Tuning an antibody against the phosphocarrier protein HPr

HPr is a small bacterial protein that relays phosphoryl groups, and our target comes from the Burkholderiaceae. The site lies mostly on its exposed beta strands and their adjoining loops, where hydrophobic side chains sit beside polar and charged ones.

The target sequence: MATVVYFEVGAVWSQSGAYAARDALVETARRFDSDILLIANGRRGNAKDGMAISSLQVRRGTSAQVLASGPDEEAALRALLPLLQEG

The starting antibody Fv: VH: QVQLQESGPGLVKPSQTLSLTCSFSGFSLSTSDYEVGWIRQPSGKGLEWLAHILWVDYKDYNPSLKSRLTISKDTSKNQVSLKITSVTAADTAVYFCARALENSAALASWGQGTLVTVSS VL: DIQMTQSTSSLSASVGDRVTITCRASQSIDDNLNWYQQKPGKAVKLLIYWSHNLQSGVPSRFSGSGSGTDYTLTISSLQQEDFATYFCQQDDNFLSTFGQGTKLEIK

Predicted structure:
């Protein structure tokens, strides 16, 4: 069973630091065994794939969901949410 | 080349369990960011979304049917299955499986459908 | 539960006409709206996704518009092969729903 969290995307994602934020998110996501999916703007992206994350077109204040499924899903969400909300 | 094909029993008696299989090629749910959905259409009526399963092993069901539906995947066989318990005549329909676009839930590739009739 | 309403179940038009099919959501769906074409004996075909985006291989006479709760599919110059049933679908969340369909008949 997957765990889903609703959140608003942080300000860093609308700034020149967005590339670094994306890279940090992907690097962090890859440390977990769980499958992790980010959903925003009617799009879905594997959190372990930088191109997929870029395609979501997230900006500050975007309403989004992150979904994790696997043995460490709660730890994954705990690590990823601060990065997604950074601002 | 993406292809999906539904297989099912054709005829099912009321109160039994309807089992459907979607066999697909040209993509994988174990190594790809896709989702597969089941949709049905009673004769002369509209499309009704039933369920989907994502590559992340996340599943959702039509709320009005949720207690009767089970979706599952077998990634080694490139198959997705749907079970509908306690069928009635209202479950008579053509059943489709479809694959969504890579980054959207829009259903880009559909099977041809399989007719299931629930009849005593 | 987001309900999708296609207020017109059947529409008649002639080849060359501009045709508009409408779809209304029970709440805002933020452009998460897809359009499909269904013809007897053929696989269902995706036409438009994310309200406005034309799927690869779909003729440019098809276009989508709208926002919020109100969406339209437009065929700018109807062709004989466009005679079909058209469905909208919302996918704003995990729980997708279809409109009931609009059958386009050629006069």
């Amino acid at each position: 069973m997957a765990t889903v969290v609703y959140f608003e995307v942080g300000a860093v994602w609308s700034q020149s630091g967005a590339y670094a934020a994306r890279d940090a998110l992907v690097e962090t996501a890859r440390r977990f065994d769980s499958d992790i999916l980010l959903i925003a703007n009617g799009r879905r992206g594997n959190a372990k794939d930088g191109m997929a994350i870029s395609s979501l077109q997230v900006r500050r204040g975007t309403s989004a969901q992150v979904l994790a499924s696997g043995p460490d899903e709660e730890a994954a969400l705990r690590a990823l949410l601060p990065l997604l909300q950074e601002g | 080349q993406v292809q999906l094909q539904e297989s099912g029993p054709g005829l099912v008696k009321p109160s039994q369990t309807l089992s459907l299989t979607c066999s697909f090629s040209g993509f994988s749910l174990s190594t790809s960011d896709y989702e597969v959905g089941w949709i049905r259409q009673p004769s002369g009526k509209g499309l009704e979304w039933l369920a989907h399963i994502l590559w992340v092993d996340y599943k959702d069901y039509n709320p009005s049917l949720k207690s009767r539906l089970t979706i599952s995947k077998d990634t080694s066989k490139n198959q997705v299955s749907l079970k509908i318990t306690s069928v009635t005549a209202a479950d008579t329909a053509v059943y489709f499986c479809a694959r969504a676009l890579e980054n959207s839930a829009a259903l880009a590739s559909w099977g041809q459908g399989t007719l299931v009739t629930v009849s005593s | 539960d987001i309900q999708m309403t296609q207020s017109t179940s059947s529409l008649s038009a002639s080849v060359g006409d501009r045709v508009t099919i409408t779809c209304r959501a029970s709440q805002s769906i933020d452009d998460n709206l897809n359009w499909y074409q269904q013809k007897p004996g053929k696989a269902v075909k995706l036409l438009i996704y994310w309200s406005h985006n034309l799927q690869s291989g779909v003729p440019s006479r098809f276009s989508g518009s709208g926002s919020g709760t109100d969406y339209t599919l437009t065929i700018s110059s109807l062709q004989q092969e466009d005679f079909a049933t058209y469905f909208c679908q919302q996918d704003d969340n995990f729980l997708s729903t279809f409109g009931q369909g609009t059958k386009l008949e050629i006069k």

Residues are numbered sequentially along each chain, not by an antibody scheme. All structures and outcomes here are computed predictions, with nothing measured in a lab.

In the starting model, heavy-chain W55, V56 and Y58 in CDR-H2 cover a target patch around L37 and L67. Heavy-chain E35 and N103 meet the target's R44, while the light chain reaches the target's I39 and the turn at G42. Each mutant is compared with the template, the best design so far.

Heavy-chain V36→I/N103→E with light-chain N32→Y is predicted to destabilize the complex. In the template, heavy-chain N103 and light-chain N32 hydrogen-bond to the target backbone at R44 and G42 respectively, while heavy-chain V36 makes no lasting contact. The mutant cannot be placed reliably on the target, and the blame cannot be divided among its swaps.

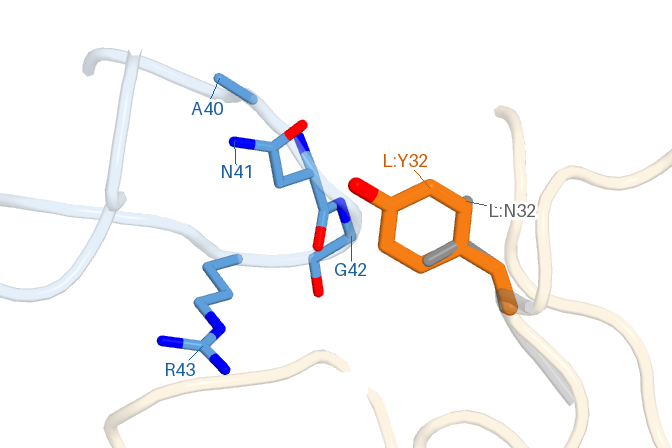
Light-chain N32→Y is overlaid on the template's pose near target N41 and G42, with the old side chain gray, the new one orange and target residues blue. Throughout, dashed lines are the polar contacts of just the one model drawn; the text goes by what most predictions agree on, which may be fewer bonds.

Heavy-chain E35→Q/N103→L with light-chain N93→Y gives a predicted loss. Both heavy-chain positions engage the target's R44, E35 through a salt bridge, whereas light-chain N93 has no regular partner. Losing the charge pair is a plausible cause, but no dependable arrangement emerges to show it.

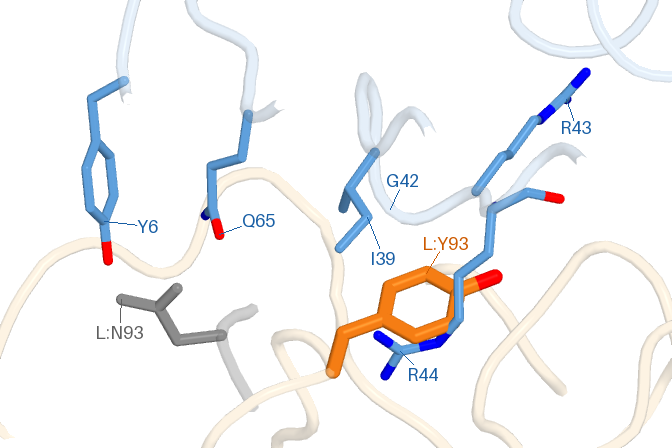
Light-chain N93→Y is overlaid on the template's pose near target I39, R43 and R44.

Heavy-chain D33→H/E35→Y with light-chain F94→L is also a predicted loss. It alters heavy-chain D33, which hydrogen-bonds to target N46, removes the acid facing target R44, and shrinks the light-chain residue lying against target I39 and Q65. The mutant's placement is uncertain, and any of these could matter.

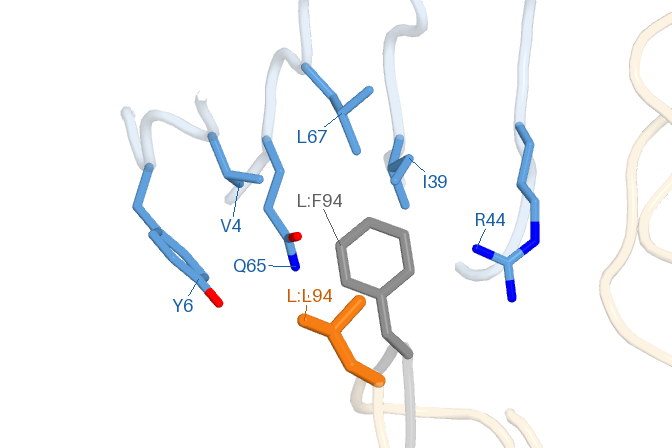
Light-chain F94→L is overlaid on the template's pose beside target I39 and Q65.

Heavy-chain V56→W is predicted to destabilize the complex. The valine nestles against the target's D35 and L37, with a backbone hydrogen bond to S69. Tryptophan yields no convincing fit, perhaps because its double ring needs more room than this spot offers.

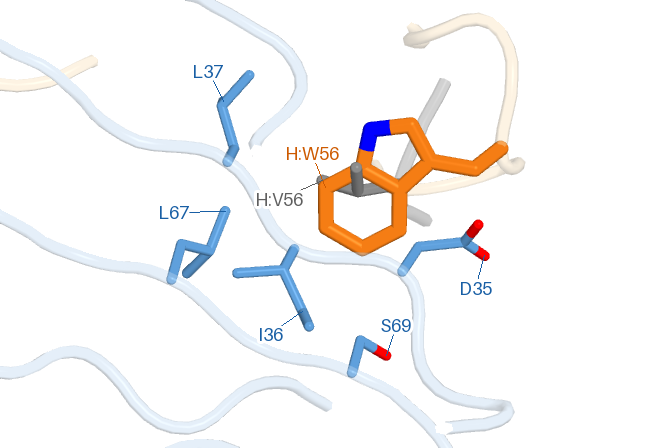
Heavy-chain V56→W is shown with target D35, L37 and S69.

Heavy-chain Y58→F brings a predicted loss. The tyrosine rests on the target's A2, V4 and L67, and removing just its hydroxyl leaves the antibody without a reliable placement. The template shows no hydrogen bond from that group, so the contacts do not explain the result.

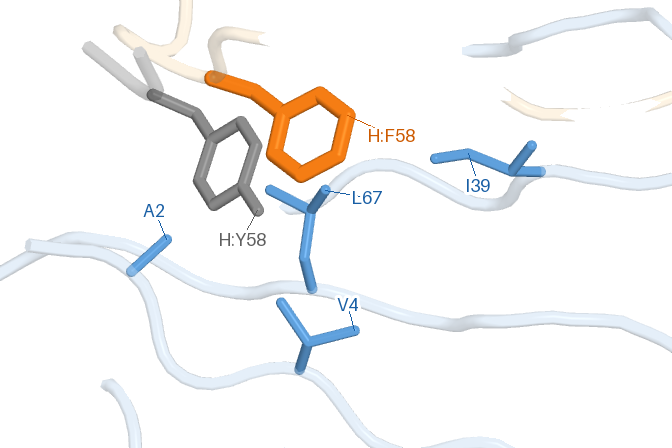
Heavy-chain Y58→F is shown with target A2, V4 and L67.

Heavy-chain Y58→I is likewise predicted to destabilize the complex. Isoleucine might seem suited to the target's greasy V4 and L67, yet the docking again becomes uncertain. Hydrophobicity alone is apparently not enough here.

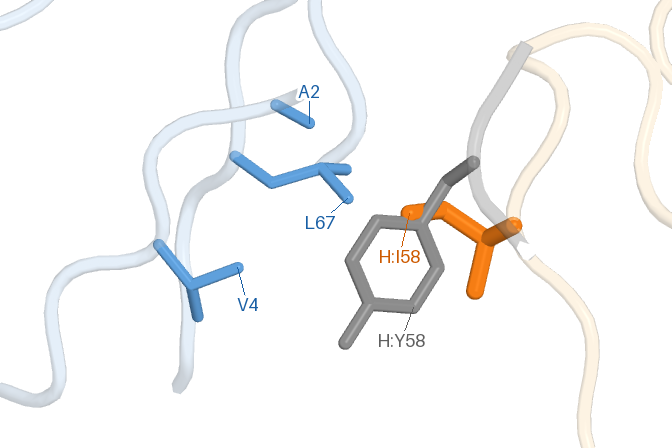
Heavy-chain Y58→I appears beside target A2, V4 and L67.

Heavy-chain E35→Q on its own is a predicted loss. Glutamine keeps roughly the shape of glutamate but cannot form its salt bridge with the target's R44. No trustworthy complex results, which suggests that the negative charge matters.

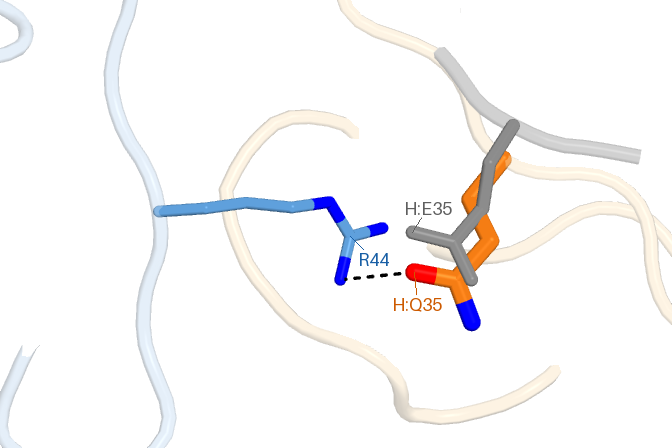
Heavy-chain E35→Q is shown with target R44.

Heavy-chain N103→E alone is predicted to destabilize the complex. The asparagine pairs backbone to backbone with the target's R44, a bond glutamate could in principle keep, but the mutant finds no settled position. The cause is unclear, though a nearby arginine evidently does not guarantee that an acid will help.

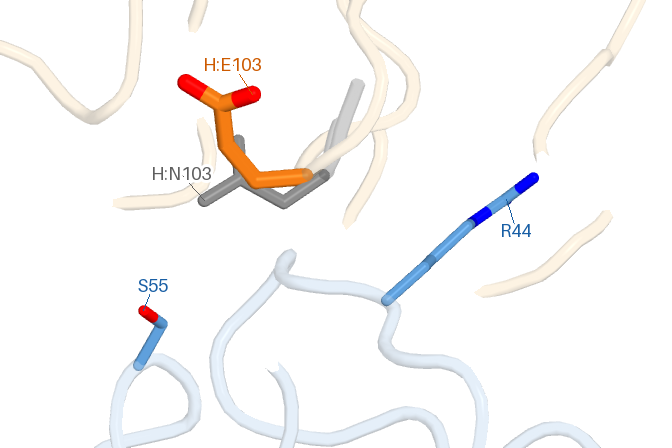
Heavy-chain N103→E is shown with target R44 and S55.

Heavy-chain N103→P is predicted to stabilize the complex, and becomes the template. The backbone bond to target R44 survives, and heavy-chain E102 and A105 now press against that arginine. Heavy-chain D33 gives up its contacts with target N46 but also escapes the like charge of target D49. Proline restricts the backbone, so it may hold CDR-H3 in a helpful shape.

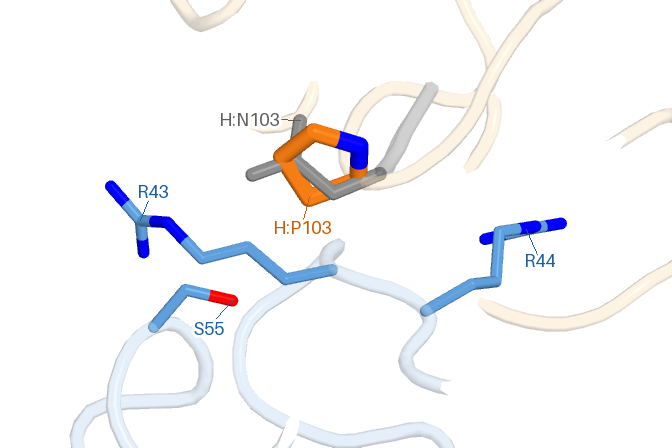
Heavy-chain N103→P is shown with target R43, R44 and S55.

Light-chain F94→M gives a predicted gain and is carried forward. Phenylalanine touches the target's I39, Q65 and L67, while methionine keeps only I39. A flexible side chain may sit more comfortably here, although the contacts alone do not account for the gain.

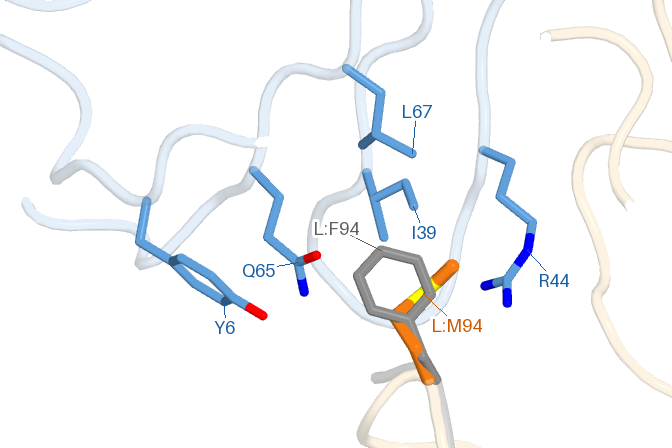
Light-chain F94→M is shown with target I39, Q65 and L67.

Heavy-chain K59→E/P103→N/A105→G is predicted to stabilize the complex, and all three swaps enter the template. On the heavy chain, E59 grazes target M1 where lysine had no steady contact, the restored N103 keeps the backbone bond to target R44, and G105 only brushes that arginine. Heavy-chain Y58 and E102 lose their packing against target A2 and R44 respectively. Meanwhile, light-chain M94 reaches target R44 and light-chain N32 hydrogen-bonds to the backbone of target N41. No single swap can take the credit, but proline is clearly dispensable in this setting.

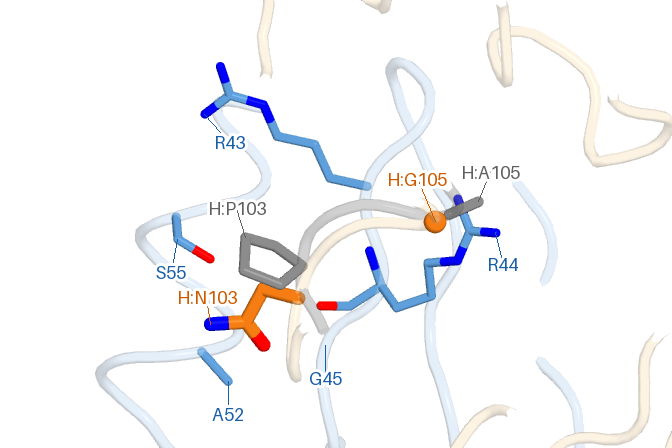
Heavy-chain P103→N/A105→G is shown with target R44, A52 and S55.

Heavy-chain Y58→D with light-chain D30→N/H52→S leaves predicted stability about the same, so the template stays. The aspartate keeps contact with target L67 but not V4, and light-chain N32 settles against target G42. Neither swapped light-chain position has a steady partner. Given the earlier losses with phenylalanine and isoleucine, heavy-chain position 58 may prefer a polar group, though the different template and companion swaps cloud the comparison.

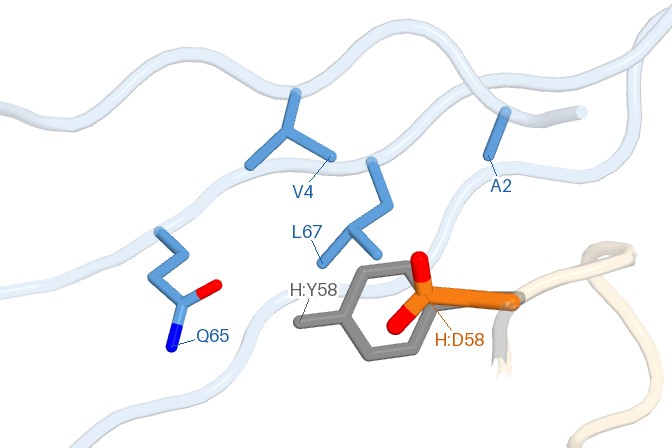
Heavy-chain Y58→D is shown with target V4, Q65 and L67.

Heavy-chain D60→N makes no appreciable predicted difference and is set aside. It removes a charge from CDR-H2 at a position where neither residue steadily touches the target.

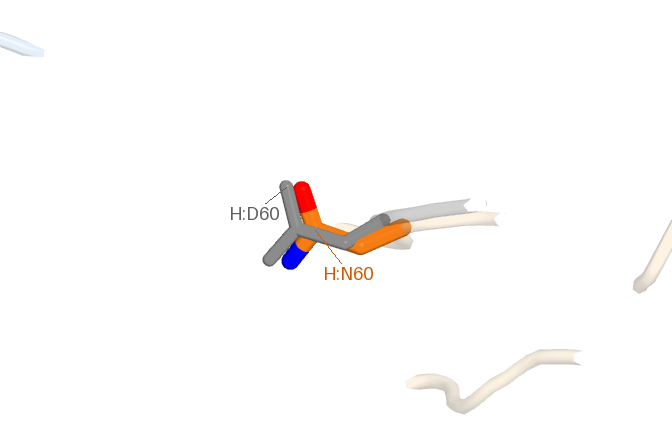
Heavy-chain D60→N is shown with no target residue close enough to draw.

Heavy-chain L107→F is predicted to be about neutral, leaving the template as it is. Neither the leucine nor the larger ring engages the target from this part of CDR-H3.

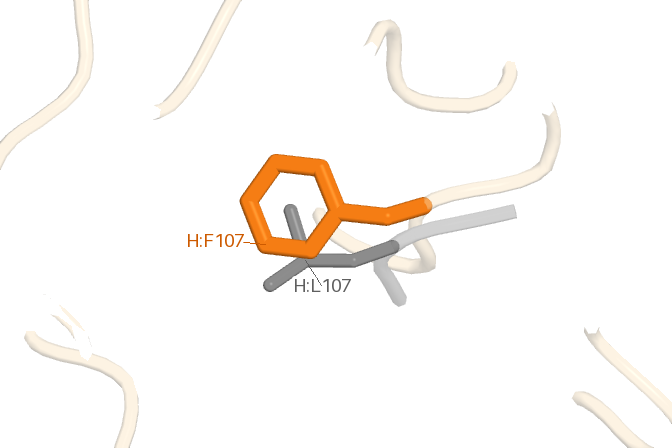
Heavy-chain L107→F appears without target residues, none being near enough.

Light-chain D30→N also leaves the prediction essentially unchanged and is not kept. In CDR-L1, both the acid and the amide lack a lasting target contact.

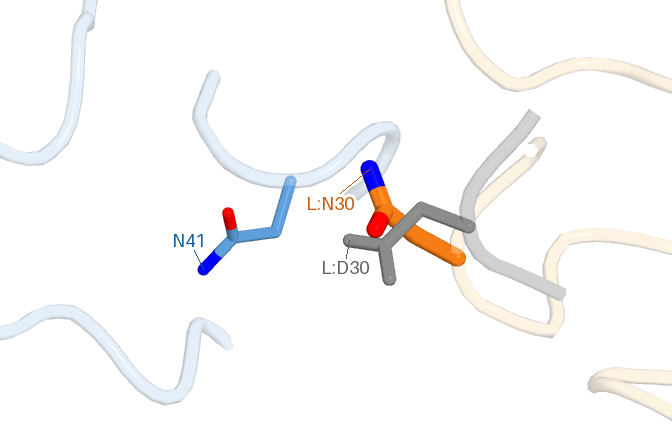
Light-chain D30→N is shown with target N41.

Heavy-chain D60→N/L107→F with light-chain D30→N gives a predicted gain and becomes the template. None of these residues makes steady contact before or after, but heavy-chain Y58 now leans on target I39 and hydrogen-bonds to target Q65. Since each swap is neutral alone, small shifts in charge and loop packing may be adding up to seat the tyrosine better.

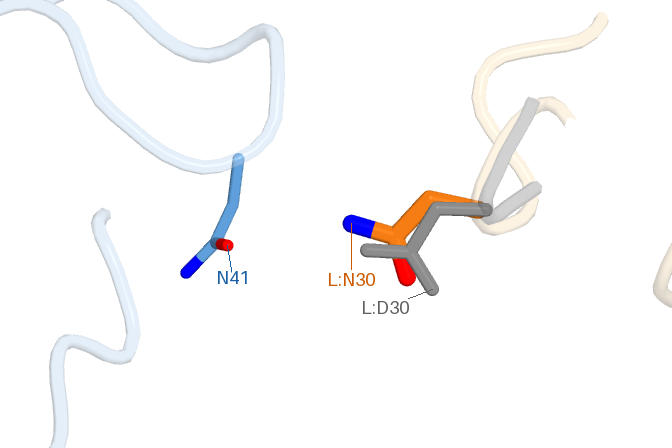
Light-chain D30→N, within the combined mutant, is shown with target N41.

Light-chain D91→W is predicted to destabilize the complex and is dropped. The aspartate only skims target G42 and R44, whereas tryptophan lies against R43. Heavy-chain N103 picks up target A52, and light-chain N30 and N32 gain hydrogen bonds to target R43 and G42. However, heavy-chain D57 loses its packing against target M1 and its backbone bond to A2, and heavy-chain Y58 loses its bond to target Q65. The bulky ring may tip the antibody toward one side of the site at the expense of CDR-H2.

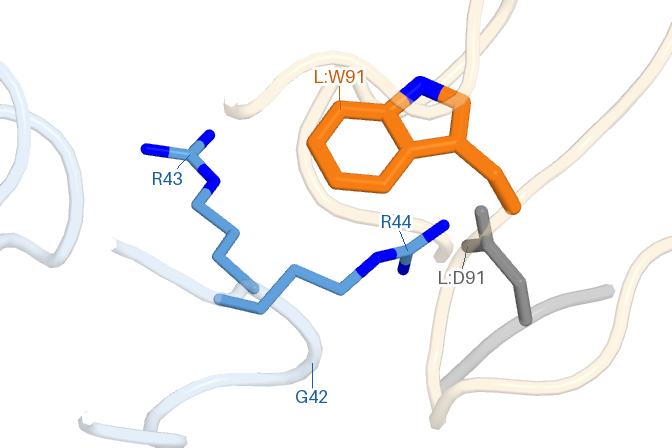
Light-chain D91→W is shown with target G42, R43 and R44.

The best design in the series carries heavy-chain K59→E/D60→N/A105→G/L107→F and light-chain D30→N/F94→M. It shows a large predicted gain over the start, and its interface is modelled with confidence.

Its sequence: VH: QVQLQESGPGLVKPSQTLSLTCSFSGFSLSTSDYEVGWIRQPSGKGLEWLAHILWVDYENYNPSLKSRLTISKDTSKNQVSLKITSVTAADTAVYFCARALENSGAFASWGQGTLVTVSS VL: DIQMTQSTSSLSASVGDRVTITCRASQSINDNLNWYQQKPGKAVKLLIYWSHNLQSGVPSRFSGSGSGTDYTLTISSLQQEDFATYFCQQDDNMLSTFGQGTKLEIK

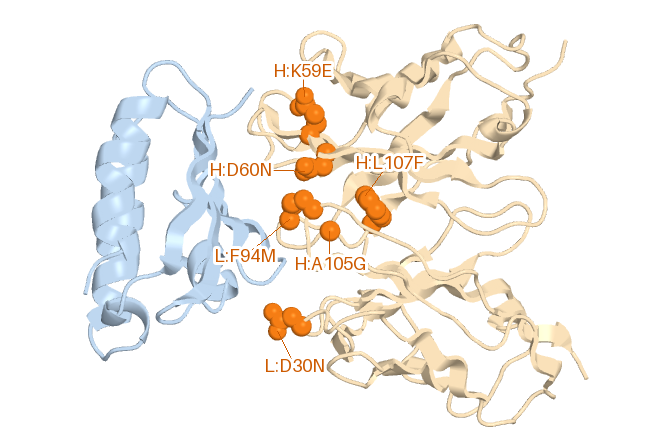
The whole final complex has the target in pale blue, the antibody in pale orange and the side chains that differ from the start as orange spheres.

The predictions favor a binder that surrounds the target's R44. That means an acid at heavy-chain 35 for the salt bridge, asparagine or proline at heavy-chain 103 for backbone pairing, and a flexible hydrophobic methionine at light-chain 94 spanning target I39 and R44.

Across the strands, they favor aromatic heavy-chain W55 and compact V56 on target D35 and L37, with heavy-chain D57 bonded to target A2 and S69. Tyrosine suits heavy-chain 58, offering a ring for target V4, I39 and L67 and a polar tip suited to Q65. At the edges, heavy-chain D33 meets target N46, light-chain N32 bonds to the backbone of target N41, and light-chain W50 rests on target R43.

The predictions argue against neutralizing heavy-chain E35, putting glutamate at heavy-chain 103, making heavy-chain 58 purely hydrophobic, or placing tryptophan at heavy-chain 56 or light-chain 91. Away from the direct contacts, swaps that look neutral alone can be worth trying together.